Side-chain replacements in a minibinder against ArsD

The target was the arsenical resistance operon trans-acting repressor ArsD, from Lactobacillaceae.

Target sequence: MRKVQVYEPALCCSTGVCGPSVDQNLITITLIYNKLKDNPDVEFERYNLKSNPRSFIENSKVLKAIHEKEDDDQLPITLVDGEIVKMGEYPTVKEFEKYTGVSLAKVSQ

Starting binder sequence: SNLSPEEVEKARLLARVMIRLLRRELIRQGYSRRERYRMIRRNLEESLRENPDEGEVAMEVFEEQEAAAQ

The two are predicted to dock like this:
Amino acid sequence: MRKVQVYEPALCCSTGVCGPSVDQNLITITLIYNKLKDNPDVEFERYNLKSNPRSFIENSKVLKAIHEKEDDDQLPITLVDGEIVKMGEYPTVKEFEKYTGVSLAKVSQ
Amino acid sequence: SNLSPEEVEKARLLARVMIRLLRRELIRQGYSRRERYRMIRRNLEESLRENPDEGEVAMEVFEEQEAAAQ
């Protein structure tokens, strides 16, 4: 089983702050999440800064990454099996395929 | 709150990050200072309902920042 965790900023539709435009990467990760949530070989969890503050508090690697950069805009942060693999951007569909070993080509369509 | 002193300090860090991200985005979208205050406060009130301990810390951080800016 592969564990993928994405720690997300509190800006878009989940907070009501997004404004009128919708981030395409947010749409894409939501489709990937929905595809993977029922796959027994992958544990994919998303944590929102507003809704899931406890999850952030409990992850020292994430807290350190957020605090130690000159640019506080280090979210989203992606971990694979507890190690940070990407910061500041959502992974691409191809990167999610690499992390999970699951074909996701149809999600991007 | 039910947070340990260490957890309170971590919650304060998260609050500063969240509030800064919200302010920056609202500034980018052209909201006035008064509008941003109201929108952020409303967001934090929702957080307080969903996560009382961490939400209380976030509201305190926000109020401290606003008082310092007066």
């Amino acid at each position: 089983m592969r564990k993928v965790q994405v720690y997300e900023p509190a800006l878009c539709c989940s907070t009501g702050v997004c404004g009128p435009s919708v981030d395409q990467n947010l749409i894409t990760i939501t489709l990937i999440y929905n595809k993977l949530k029922d796959n027994p070989d992958v544990e994919f969890e998303r944590y929102n800064l507003k809704s899931n503050p406890r999850s952030f508090i409990e992850n020292s690697k994430v807290l350190k990454a957020i605090h130690e950069k000159e640019d506080d805009d280090q979210l989203p942060i992606t971990l694979v099996d507890g190690e940070i693999v990407k910061m500041g951007e959502y992974p691409t569909v191809k990167e999610f395929e690499k992390y999970t070993g699951v074909s996701l080509a149809k999600v991007s369509q | 709150s039910n947070l340990s002193p260490e957890e309170v300090e971590k919650a304060r860090l998260l609050a500063r990050v969240m509030i800064r991200l919200l302010r920056r985005e609202l500034i980018r979208q052209g909201y006035s200072r008064r509008e941003r205050y109201r929108m952020i406060r409303r967001n934090l009130e929702e957080s307080l309902r969903e996560n009382p301990d961490e939400g209380e810390v976030a509201m305190e951080v926000f109020e401290e920042q606003e008082a310092a800016a007066q």

All structures and outcomes here were computed predictions rather than measurements.

1. Predicted binding with E25→Y and S47→E worsened sharply relative to the starting design. In binder helix 1, Y25 spread across target loop residues V17, C18 and G19, a stretch the glutamate had only grazed. It hydrogen-bonded to the C18 backbone while binder Q29 lost its own bond there, suggesting competition. In helix 2, E47 stayed marginal to target K50, like the serine. Neither replacement was kept.

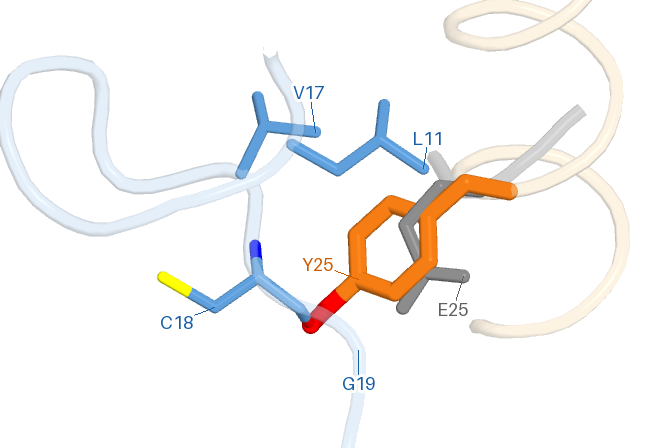
E25→Y, with the old side chain gray, the new one orange, and target L11, V17, C18 and G19 blue. Throughout, dashed lines are the polar contacts of just the one model drawn; a bond that most other predictions lack is treated as absent in the text.

2. According to the prediction, K10→I and A11→I made the binder worse at holding the target. In helix 1, I11 leaned on target I57 more than the alanine had, but I10 kept only target L63 and gave up I57. Binder L14 also lost target P53 and I57, so the branched side chains may have disturbed the existing fit. The pair was dropped.

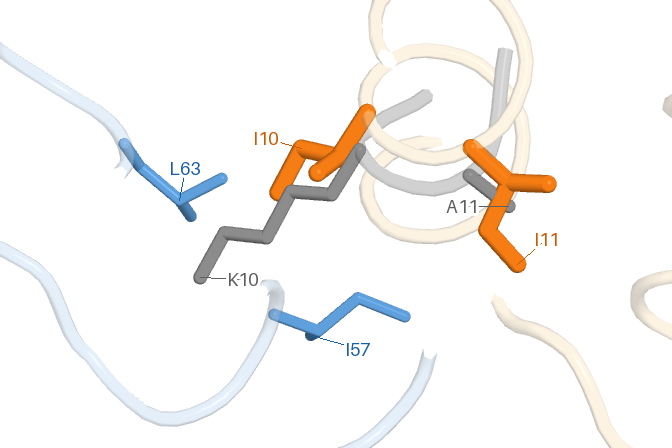
K10→I and A11→I beside target I57 and L63.

3. This step looked at L3→F and R20→N, and the predicted call was greatly reduced binding. F3, in a binder loop, reached target R54 and I57. In helix 1, however, the short, neutral N20 lost the arginine's salt bridge to target D72 and found no lasting partner. Either replacement could have been responsible, and the starting design remained the running best.

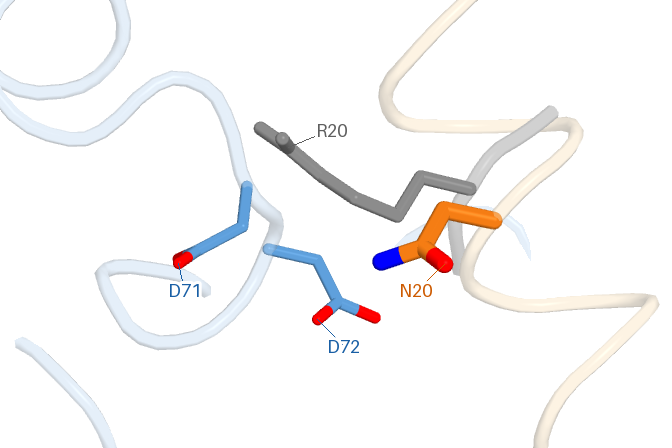
R20→N near target D71 and D72.

4. Following L13→H and S47→V, the binder was expected to bind more tightly. In helix 1, L13 had rested against target H67; H13 instead met L63 and E68, hydrogen-bonding to E68 and the I66 backbone. In helix 2, V47 lay against target K50, whose long hydrocarbon stem plausibly suited valine better than serine. Binder R20 traded its D72 salt bridge for contact with target K69, suggesting that the bridge was dispensable. Both replacements entered the running best.

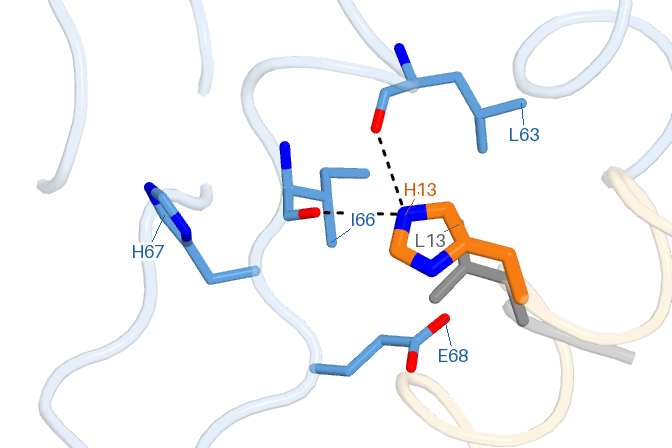
L13→H among target L63, I66, H67 and E68.

5. M18→F and N43→Q rendered the binder neither clearly more nor less potent in predicted binding. F18, in helix 1, touched target L49 and K50 just as methionine had. Q43, in helix 2, preserved the hydrogen bond to target K50 and added one to the T15 backbone. Each retained the old side chain's general chemistry, which may explain the even result. Neither was adopted.

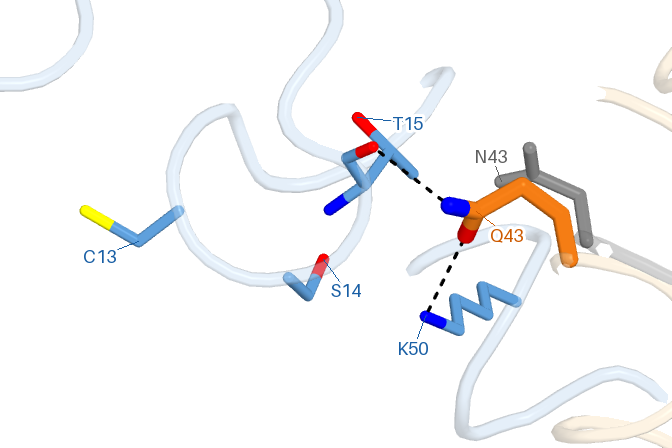
N43→Q with target C13, S14, T15 and K50.

6. Modelled binding with H13→F improved. The phenyl ring in helix 1 settled against target I66 and H67, giving up the histidine's hydrogen bonds. Because this replacement came alone, the gain belonged to it. A large nonpolar ring apparently suited this partly hydrophobic patch better than a polar one, which costs more to withdraw from water. F13 was carried forward.

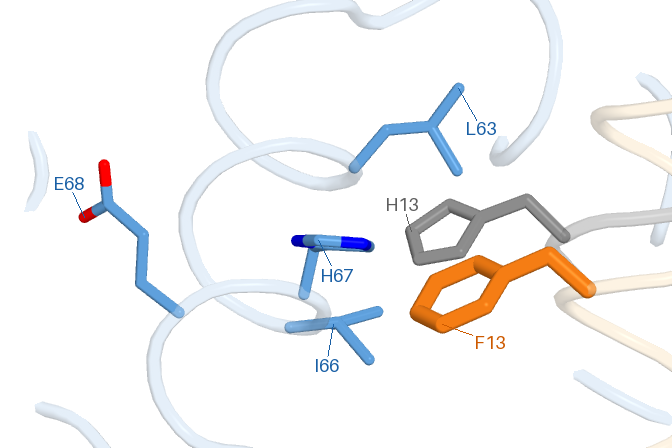
H13→F alongside target L63, I66, H67 and E68.

7. According to the prediction, V47→Y and E54→R made the binder far worse at holding the target. No reliable bound arrangement emerged, leaving only the old contacts as clues. Binder E54, in helix 3, had touched target P53 and I57 and formed a salt bridge with target R54, so reversing its charge probably introduced repulsion. Tyrosine may also have crowded target K50, where valine had fitted. Both were discarded.

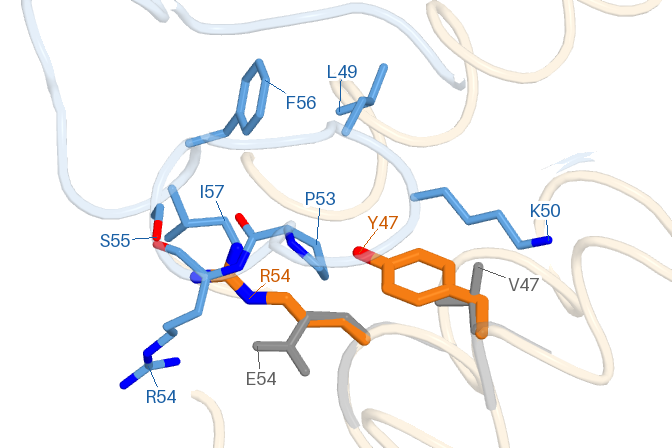
V47→Y and E54→R laid onto the earlier design's pose, near target K50, P53, R54 and I57.

8. R24→D and E25→H were examined next, and the prediction was reduced binding. In helix 1, R24 had formed a salt bridge with target D73, and E25 had rested on target V17. Neither new residue held a steady contact, and binder L22 and L26 lost V17 too. An acid facing D73 and a loosened hold on the V17 loop were both plausible costs. The running best stood.

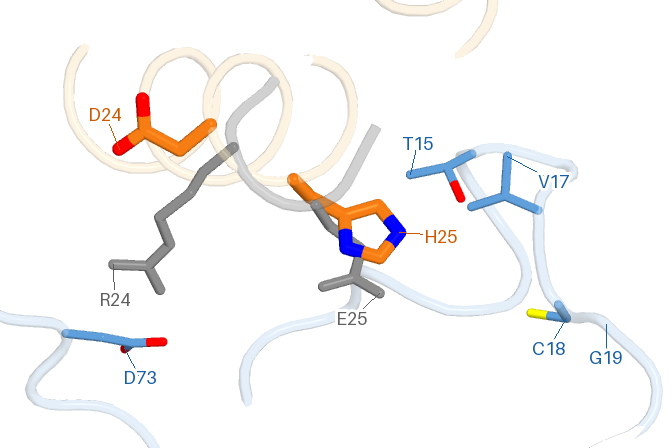
R24→D and E25→H with target V17, C18, G19 and D73.

9. Following A11→F and E54→L, the binder was predicted to grip the target less tightly. F11 covered target P53, R54 and I57, much more than the alanine had reached. L54 kept target P53 but lost I57 and the glutamate's salt bridge to target R54. The added nonpolar contact seemingly failed to offset the losses, and the pair was set aside.

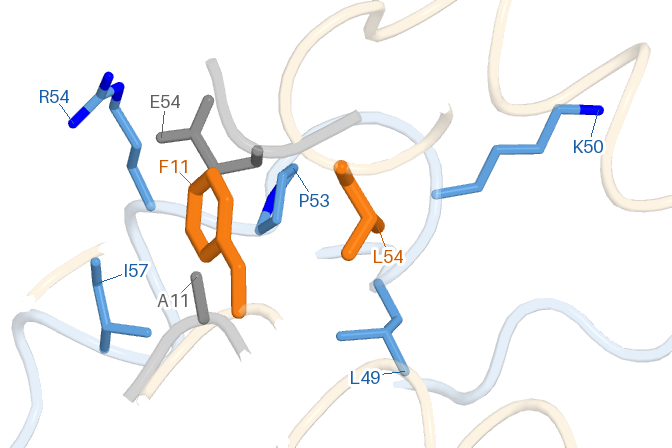
A11→F and E54→L beside target P53, R54 and I57.

10. L14→D and L22→R rendered the binder far less potent in computed binding, and it could not be placed on the target with confidence. In helix 1, L14 had nestled among target L49, F56, I57 and L63, while L22 had met target T15 and V17. Burying charge against such largely nonpolar surfaces is costly and was the likely cause, although the replacements were not tested separately. Both leucines stayed.

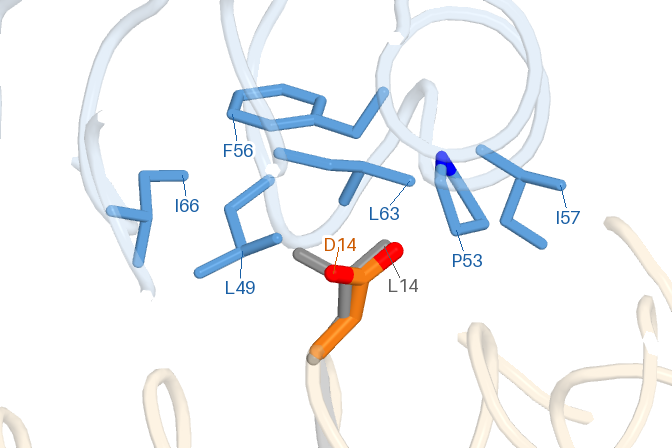
L14→D laid onto the earlier design's pose, among target L49, F56, I57 and L63.

11. Predicted binding with K10→E and E54→R worsened greatly, and the bound arrangement was uncertain. Binder K10 had lain along target I57 and L63, probably using a hydrocarbon stem that glutamate could not match. As in step 7, the new arginine removed an acidic partner for target R54. That recurrence cast suspicion on E54→R without isolating it. Neither replacement was retained.

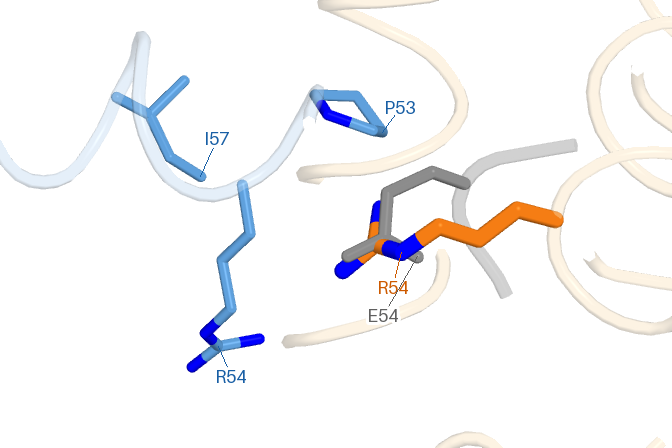
E54→R near target P53, R54 and I57.

12. According to the prediction, M18→F and Q29→M left the binder about as good at holding the target. F18 kept target L49 and K50 and added A10 and T15. Farther along helix 1, M29 touched target C18 but lacked the glutamine's hydrogen bond to its backbone. Together with step 5, this suggested that position 18 tolerated a ring, though gains and losses might have cancelled. The running best was unchanged.

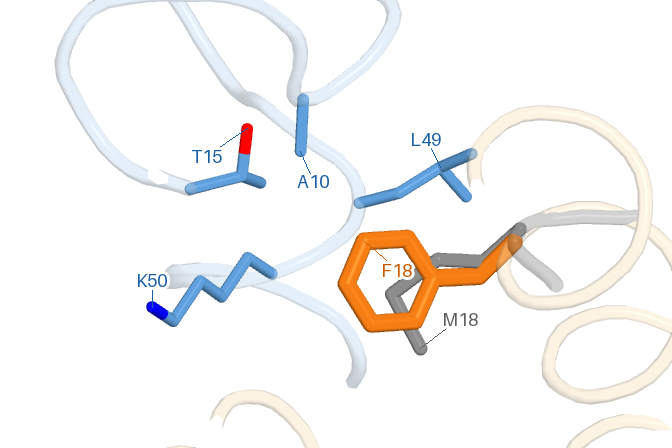
M18→F among target A10, T15, L49 and K50.

13. This step looked at E9→R and L21→Q, both in helix 1, and the predicted call was enhanced binding. L21 had only brushed target P9. Q21 fitted against target P9, L11 and D73, hydrogen-bonding to D73 and the A10 backbone, as an amide can and leucine cannot. Binder position 9 had no lasting target contact before or after, so Q21 was the likelier contributor, although it was never tested alone. Both joined the running best.

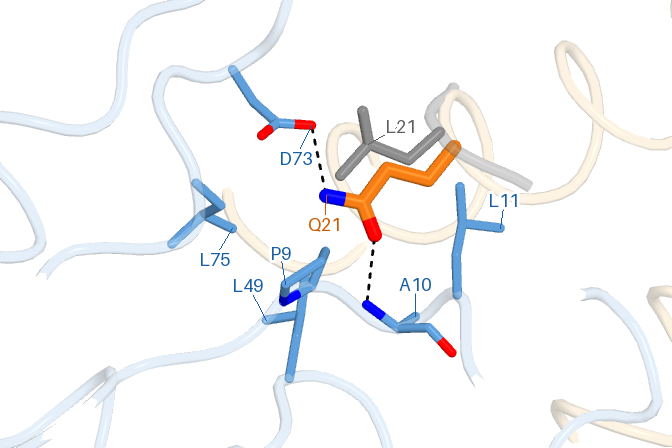
L21→Q with target P9, A10, L11 and D73.

14. Following E25→D and N43→M, the binder was expected to bind less tightly. E25 had by now spanned target L11, V17, C18 and G19, whereas the shorter D25 scarcely reached L11. M43 stayed against target K50 but lost the asparagine's hydrogen bonds to K50 and the T15 backbone. Binder Q21 also let go of target D73. Both reach and polarity may have mattered, and the pair was rejected.

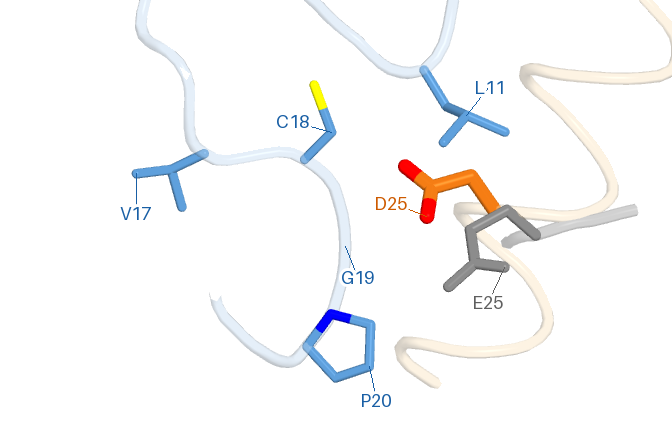
E25→D beside target L11, V17, C18 and G19.

15. N43→A and E46→R rendered the binder less potent in modelled binding. In helix 2, the small A43 lost the asparagine's hydrogen bonds and hardly met target K50. R46 put a positive charge near that lysine, where E46 had supplied a salt bridge. Together they probably made the surroundings of K50 less welcoming, and neither was kept.

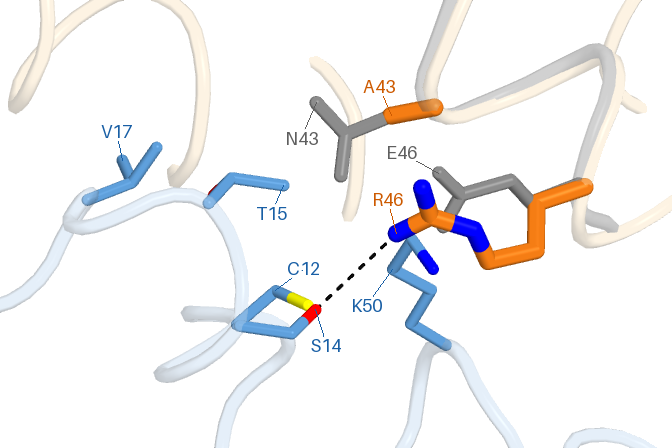
N43→A and E46→R near target T15 and K50.

16. Computed binding with Q21→Y and N43→E worsened sharply. Y21 retained the hydrogen bond to target D73 and reached L75, but lost L11 and the bond to the A10 backbone. E43 formed a salt bridge with target K50 and bonded to T15, though no longer to its backbone. Losing those backbone bonds may have hurt, but the contacts did not fully explain so large a drop. Both replacements were discarded.

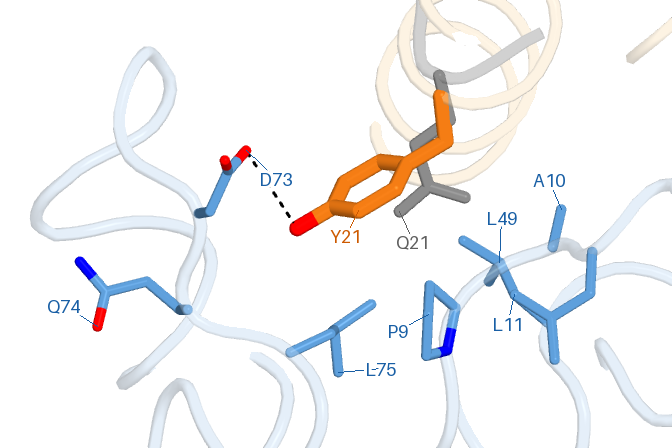
Q21→Y among target P9, A10, L11, D73 and L75.

The overall best design came from step 13. It carried E9→R, L13→F, L21→Q and S47→V, had a confidently modelled interface, and was predicted to bind far better than the start.

Final binder sequence: SNLSPEEVRKARFLARVMIRQLRRELIRQGYSRRERYRMIRRNLEEVLRENPDEGEVAMEVFEEQEAAAQ

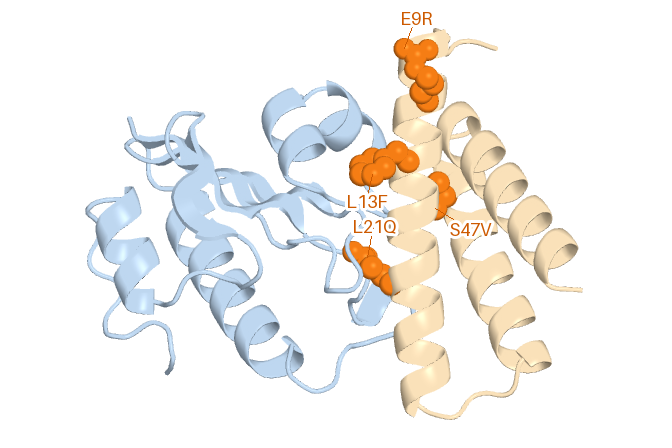
The final complex, with the target pale blue, the binder pale orange, and side chains that differ from the start as orange spheres.

Against this target, the predictions favored a nonpolar center on binder helix 1: F13 against target L63 and I66, L14 in the cluster around target F56, and methionine or phenylalanine at 18 beside target L49. Farther along, they favored Q21 bonding to target A10 and D73, with L22, L26 and a full-length E25 covering target V17. Target K50 was best served by an amide at binder position 43, an acid at 46 and a compact valine at 47, while binder K10 and E54 flanked target I57.

The predictions disfavored designs with charges at binder positions 14 and 22, or with like charges facing target K50, R54 or D73. Designs with added bulk at 3, 11, 21 or 25 also fared worse, even when they made new contacts. Apart from phenylalanine over histidine at 13, these preferences were inferred from paired replacements and modelled contacts.